Mutating a nanobody against a phytocyanin domain protein

The target is a phytocyanin domain-containing protein from Hypocreales: MLFTSLVAATLLSAAQAIDVQVVYVGWNPANNATGSQFWPSSLKAEPGSMVQFQFWTGNHTVTQSSFDKPCTPLEATPGAGNSSAPTPGINSGYQPVDESMPDGELPTYTVWVNDTKPLWFYCAQGTHCQGGMAMVINAE

The starting nanobody, numbered sequentially along its chain, is: QVQLQESGGGLVQAGGSLRLSCAASGSISSIAAMGWYRQAPGKQREFVAISVRSVKKYAGSVKGRFTISRDNAKNTVYLQMNSLEPEDTAVYYCNVVYDDDNYWGQGTQVTVSA

Computed backbone of the complex, before any changes:
Amino acid sequence: MLFTSLVAATLLSAAQAIDVQVVYVGWNPANNATGSQFWPSSLKAEPGSMVQFQFWTGNHTVTQSSFDKPCTPLEATPGAGNSSAPTPGINSGYQPVDESMPDGELPTYTVWVNDTKPLWFYCAQGTHCQGGMAMVINAE
Amino acid sequence: QVQLQESGGGLVQAGGSLRLSCAASGSISSIAAMGWYRQAPGKQREFVAISVRSVKKYAGSVKGRFTISRDNAKNTVYLQMNSLEPEDTAVYYCNVVYDDDNYWGQGTQVTVSA
């Protein structure tokens, strides 16, 4: 009856609440550059975690693509059974930011990471993707 | 190598106020993003507020009631929470993004009773 602390140490494996990683959309806080970009443009995320896209400037989307078709929305996957609807790819829709209110509300869009497969995203606004506005979670 | 220590949580009645603090170890610059997230029982961790450089942003549910501030000389970020509601009950986590790394504190409990 004199074990005083070893069990408590294992219980402190505060193995955590779901991890959240942030991607800045339309702004790179590391160098204070605004523009059509995701920062970071590549990250690794564990299954069961989240990636939160934060919309800082402009009007952008988080739109899923395939690797092979980088500026094209991911095709919906067919549903199972007769009445099942297709499953569309991830798409935040357009998220315009009211830049006249710099200390205001921050629009966000959260993507759940369910496995280790790569997820490719781009901004569908105008020519932003063609200019390089894309990012990847779990690149090979 | 950043370690974060939250403080200031507790039990408060609805309509009350609390001020959370988060001290970061080591030297970080004003370009670090420092912020707050919260996780209520049975829910996912959600964004509350962020301060980076001279810019502050809030979740819509707290805008106007919560104020983020920072003291770069002390490597400390604060969250002033006013007009607290029972739905604000959560564990509040400090977050720092610095040098492409993402750091979290251990959390501080905020409980708002009706």

All structures and binding effects here are computed estimates that only experiments could confirm.

We begin with I50N in the binder's CDR2, where isoleucine rests against the target's W56. Would this variant outcompete the starting design? Yes, by a wide predicted margin, and it becomes the running best. Asparagine stays against W56 and adds hydrogen bonds to the target's Y24 and Q54. Elsewhere, the binder's A32 and A33 reach the target's P29 and Y24, while some contacts go, including a hydrogen bond from binder Y37 to target Q52. The likely lesson is that an amide satisfies polar groups that a hydrocarbon cannot.

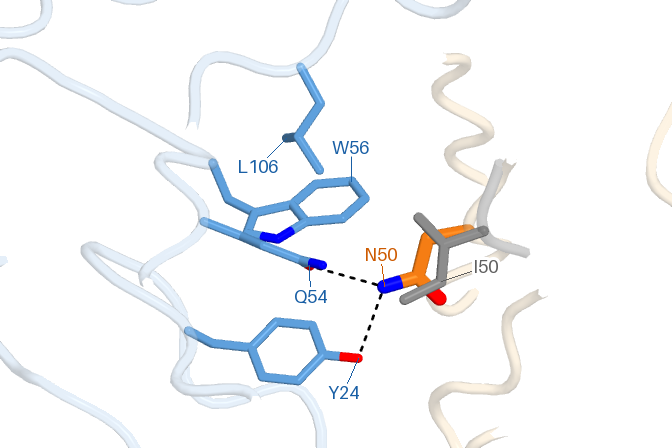
I50N beside target Y24, Q54 and W56, with the old side chain gray, the new one orange and target residues blue. These views use one predicted model apiece and draw its polar contacts as dashes; a bond that most other predictions lack is treated as absent in the text.

In CDR3, the binder's V97 nestles against the target's V22, Y24, W39 and P40, and its D100 hydrogen-bonds to W39. Does V97W/D100M make the binder less effective? Yes, far less in the prediction, which finds no reliable placement for it. Tryptophan may overfill the valine's space, and methionine cannot replace the hydrogen bond, but either change could be responsible.

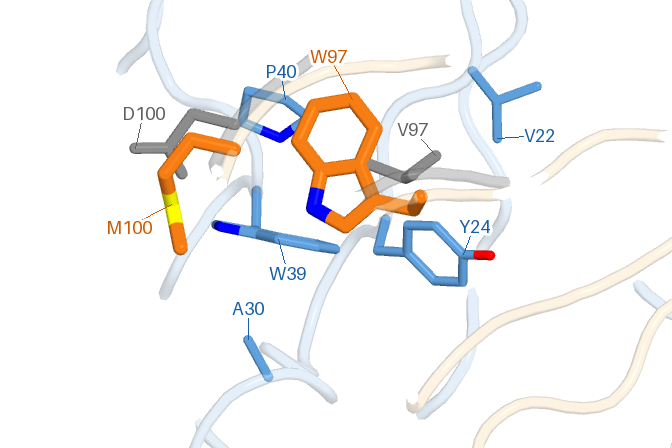
V97W/D100M overlaid on the earlier pose, near target V22, Y24, W39 and P40.

The binder's K57, in CDR2, lies along the target's W56, G104 and L106 and hydrogen-bonds to the backbone of M101. Is K57M bad news for binding? Yes, very bad predicted news, with no convincing complex. Methionine keeps a long, flexible chain but lacks the charged tip, which suggests that donating a hydrogen bond to the target's backbone matters here.

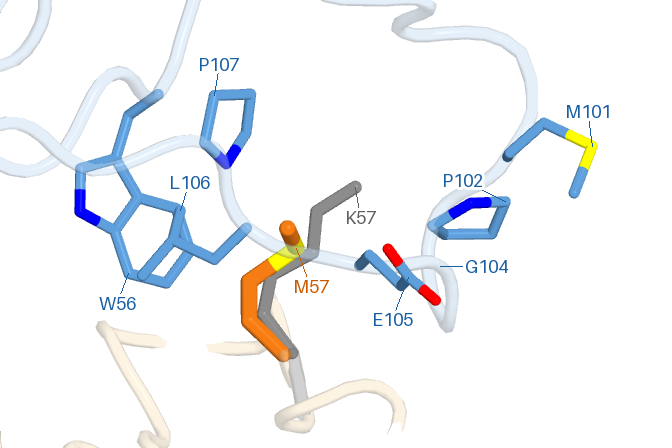
K57M overlaid on the earlier pose, near target W56, M101, G104 and L106.

Next comes V55L/V97S. The binder's V55, in CDR2, touches the target's W27 and W56, while V97 occupies the patch around target Y24 and W39. Any binding benefit? None; the pair is a large predicted liability, and the binder's position becomes uncertain. Serine probably gives up useful nonpolar contact, and leucine might crowd the tryptophans, though we cannot separate the effects.

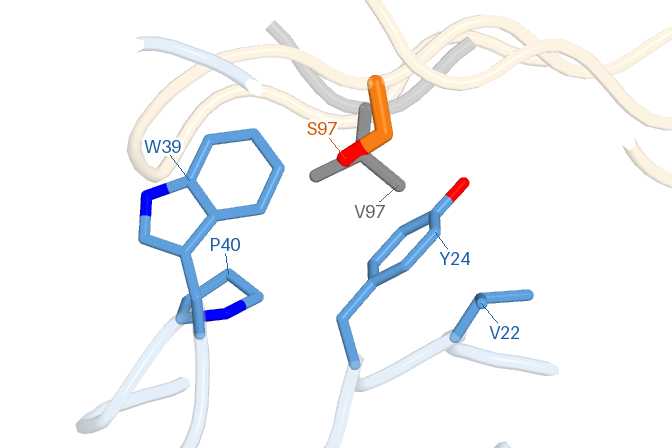
The V97S mutation overlaid on the earlier pose, near target V22, Y24, W39 and P40.

Return to the binder's N50, which bonds to the target's Y24 and Q54 and leans on W56. Does N50L strengthen or weaken the complex? It is predicted to weaken it greatly. Leucine still touches W56, but the hydrogen bonds vanish, and the binder's A32, V52 and R53 lose contacts as well. Since isoleucine and leucine both trail asparagine at a similar size, polarity seems to be what counts.

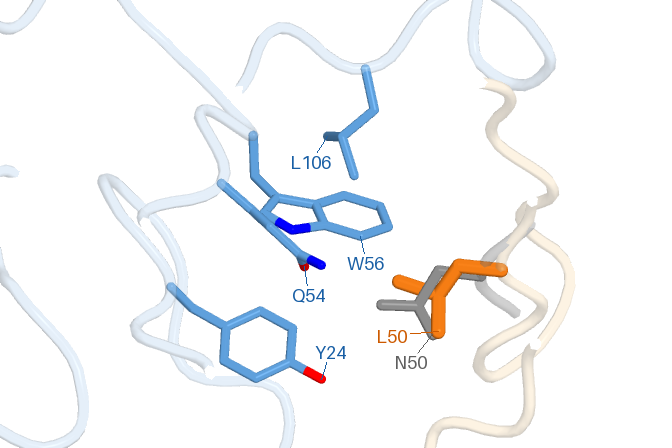
N50L with target Y24, Q54, W56 and L106.

The binder's D99, in CDR3, only grazes the target's W39. Would D99L outcompete the running best? No, it is expected to lose. Leucine merely brushes the target's A30 and W39, and the binder shifts, costing its A33 the contact with target Y24 and its R53 those with W27 and A30. Perhaps aspartate helps shape the loop, since its own contact explains little.

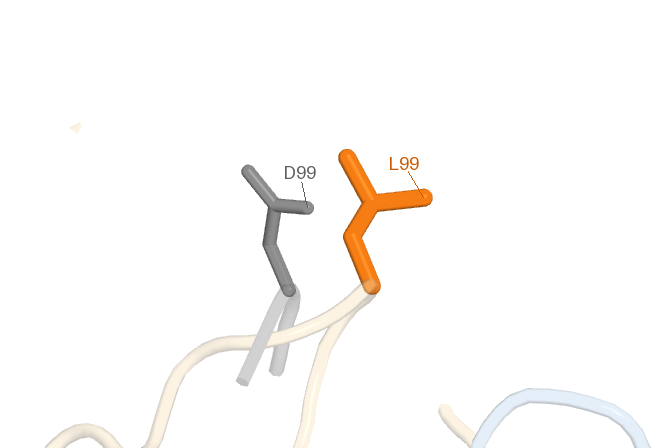
D99L, with no target residue close enough to draw.

Consider V52F/Y98L. The binder's V52, in CDR2, sits among the target's Y24, W27, P29 and W56, whereas its Y98, in CDR3, scarcely reaches W39. Does the pair make the binder less effective? Yes, much less by prediction, and no dependable pose emerges. A rigid phenyl ring may be too bulky among those target rings, but losing the tyrosine could also disturb CDR3.

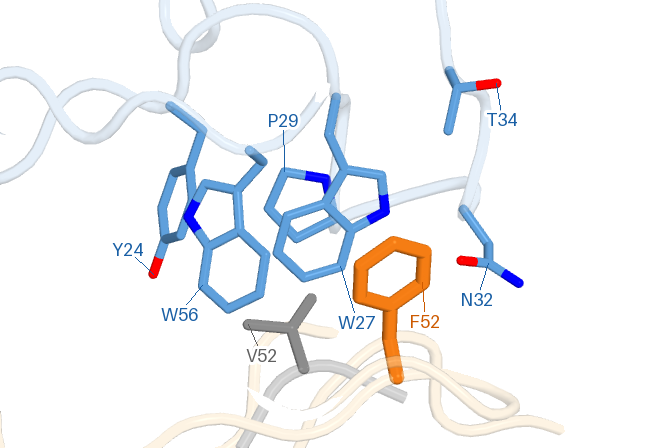
The V52F mutation among target Y24, W27, P29 and W56.

The binder's N102, in CDR3, touches the target's Q21 and V22, hydrogen-bonding to the former and to the backbone of the latter. Is N102K bad news? No, the predicted news is neither good nor bad, and we keep asparagine. The binder adopts a different pose in which lysine makes no lasting contact. Asparagine's bonds may therefore be dispensable, although the changed pose clouds the comparison.

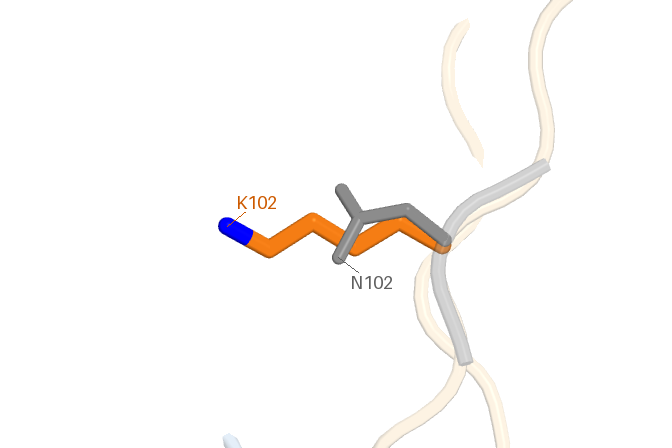
N102K, with the old binder overlaid on the new pose and no target residue close enough to draw.

N102H replaces that same asparagine beside the target's Q21 and V22. Any binding benefit this time? None; it is a heavy predicted liability. Again the pose changes, and histidine finds no stable partner. Lysine gave up the same bonds at no apparent cost, so the contacts do not explain the difference.

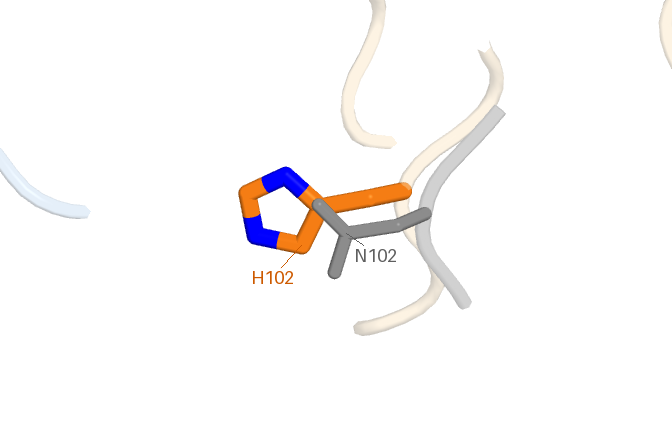
N102H, with the old binder overlaid on the new pose and no target residue close enough to draw.

Back in CDR2, the binder's K56 skims the target's P102, D103 and G104. Does K56N strengthen or weaken the complex? It strengthens the modelled complex and is carried forward. Asparagine touches those residues just as lightly, but the binder's Y58 now meets target D103, and its framework K63 meets G104 and E105. A few contacts fade, including binder A33 with target Y24. The benefit may be indirect, with a shorter residue letting its neighbors settle against this target loop.

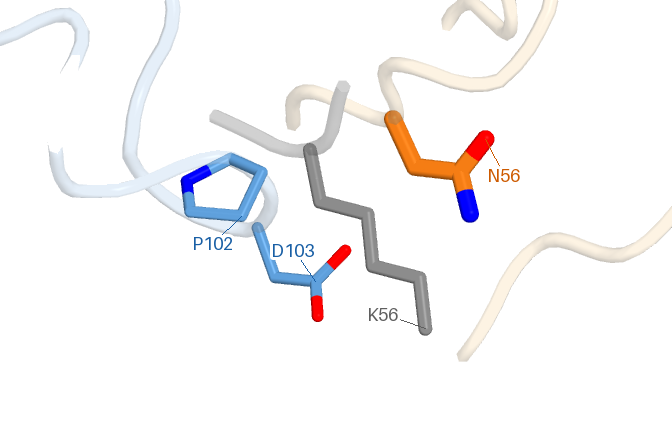
K56N beside target P102 and D103.

Would N56P, replacing that lightly engaged asparagine, outcompete the new running best? Plausibly not; they look evenly matched in the prediction, so asparagine stays. Proline makes fuller contact with the target's P102 and D103, while the binder's V55 loses touch with target W56. These changes may cancel, and both results fit a preference for a compact residue here.

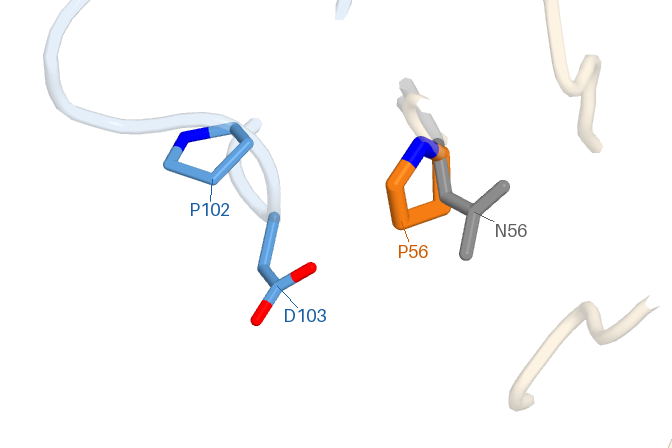
N56P beside target P102 and D103.

The binder's V97 now rests on the target's Y24 and W39, and its D101, also in CDR3, has only a glancing contact with W39. Does V97A/D101S make the binder less effective? Yes, the computed drop is large. Alanine hardly reaches Y24, and serine has no consistent contact. The binder's I31 picks up target A30, but its A32 and Y37 let go of P29 and V22. Shrinking the valine probably leaves a gap, though the lost aspartate may share the blame.

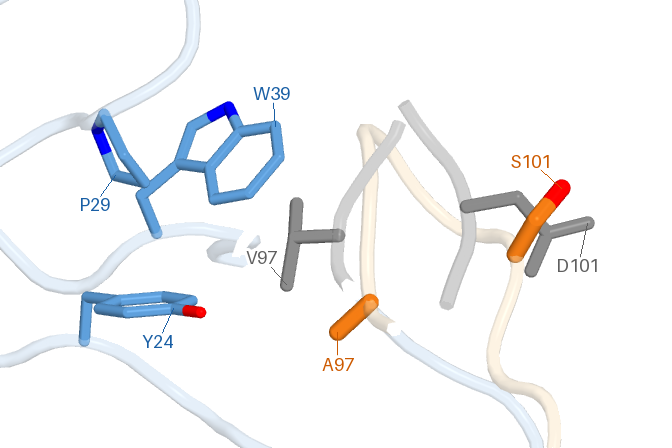
V97A/D101S near target Y24, P29 and W39.

In CDR1, the binder's A32 lies against the target's P29. Is A32S bad news for binding? No, it is predicted to be about neutral, and alanine remains. Serine keeps the contact and hydrogen-bonds to the backbone of P29, which the binder's V97 now also touches. However, the binder's R53 loses its own bond to that backbone, so one donor may simply have replaced another.

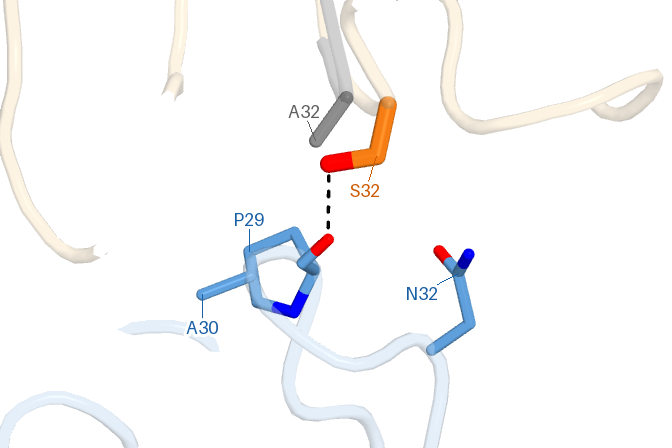
A32S near target P29, A30 and N32.

Now take V52L/K57R. The binder's V52 is surrounded by the target's Y24, W27, P29 and W56, while its K57 lies along W56, G104 and L106 and bonds to the M101 backbone. Any binding benefit? Yes, a predicted benefit, and the pair enters the running best. Both new residues keep the same partners, and the binder's A33 regains target Y24. Leucine may fill its space more fully, and arginine preserves a charged donor while offering a broad, flat tip. We cannot credit either alone.

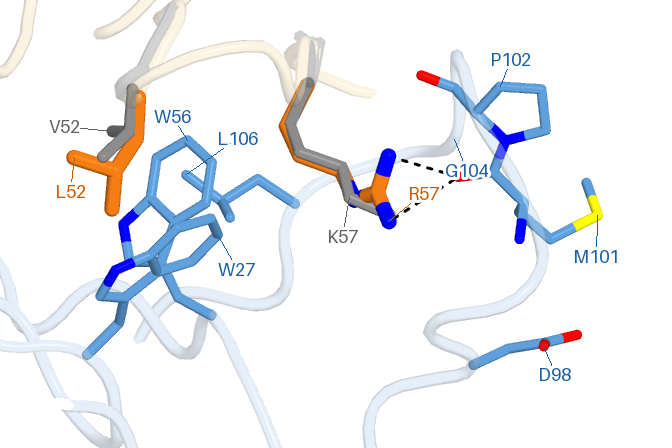
V52L/K57R near target W27, W56, M101, G104 and L106.

The binder's R57 holds those contacts, and its neighbor Y58 touches the target's D103 and forms backbone-to-backbone hydrogen bonds with G104 and L106. Does R57Y/Y58L strengthen or weaken the complex? It sharply weakens the predicted complex, leaving no trustworthy arrangement. Like methionine earlier, tyrosine at 57 removes the positive tip, a plausible cause. Leucine at 58 could in principle keep the backbone bonds, but losing the ring may also matter.

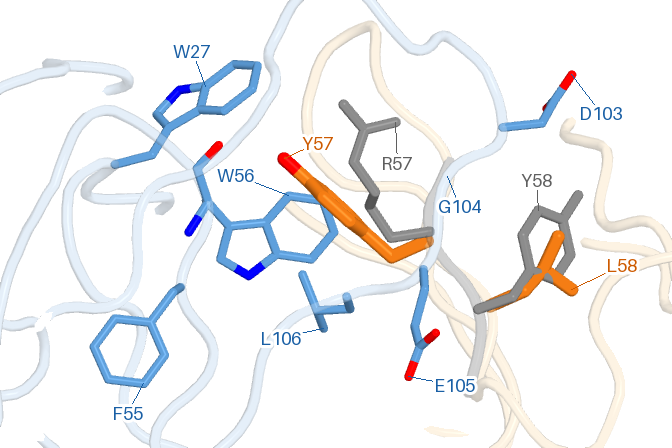
R57Y/Y58L overlaid on the earlier pose, near target W56, D103, G104 and L106.

The binder's R53, in CDR2, lies against the target's W27 and N32, hydrogen-bonding to N32 and to the backbone of P29. Would R53K outcompete the running best? Plausibly not; the prediction has them about level, and arginine stays. Lysine keeps the contact with W27 and N32 without the hydrogen bonds, suggesting that those bonds add little net stability.

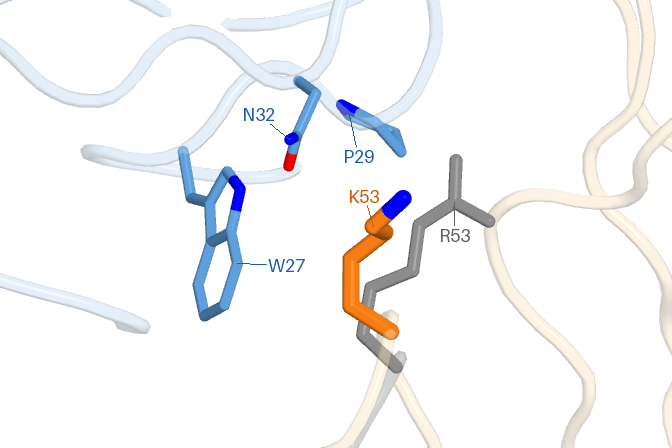
R53K with target W27, P29 and N32.

The best design overall carries I50N/V52L/K56N/K57R. It is predicted to bind far better than the start, with a confidently modelled interface, and its sequence is: QVQLQESGGGLVQAGGSLRLSCAASGSISSIAAMGWYRQAPGKQREFVANSLRSVNRYAGSVKGRFTISRDNAKNTVYLQMNSLEPEDTAVYYCNVVYDDDNYWGQGTQVTVSA

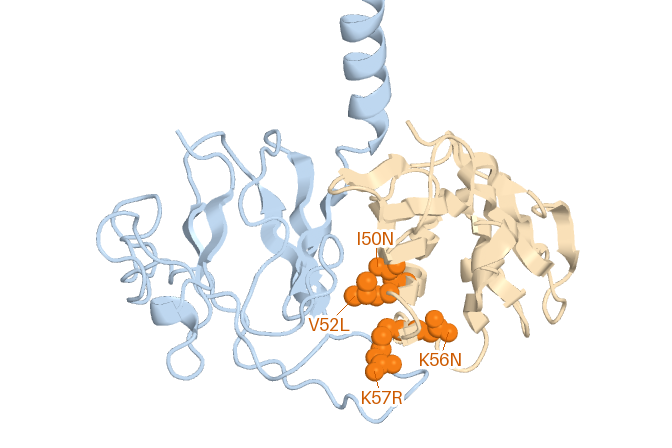
The whole final complex, with the target pale blue, the binder pale orange and the mutated side chains as orange spheres.

So what does this target want? The predictions favor a binder whose CDR2 covers the aromatic patch of target Y24, W27 and W56. Binder position 50 does best with a small polar amide that bonds to target Y24 and Q54, while aliphatic residues, leucine at 52 and valine at 55, meet the rings. Position 57 appears to need a long, positive side chain reaching the target's M101 backbone, beside a compact residue at 56 and Y58 pairing its backbone with target G104 and L106. In CDR3, the favored designs keep V97 against target Y24 and W39, and D100 bonded to W39. The binder's framework residues Y37, Q44, R45, F47, K63 and W104 complete the interface, though none was varied.

The predictions tolerate serine at binder position 32, lysine at 53 or 102, and proline at 56, without rewarding them. They argue against hydrophobic replacements at 50, 57 and 99, and against histidine at 102. More tentatively, because these changes came only in pairs, they discourage phenylalanine at 52 and anything much larger or smaller than valine at 97.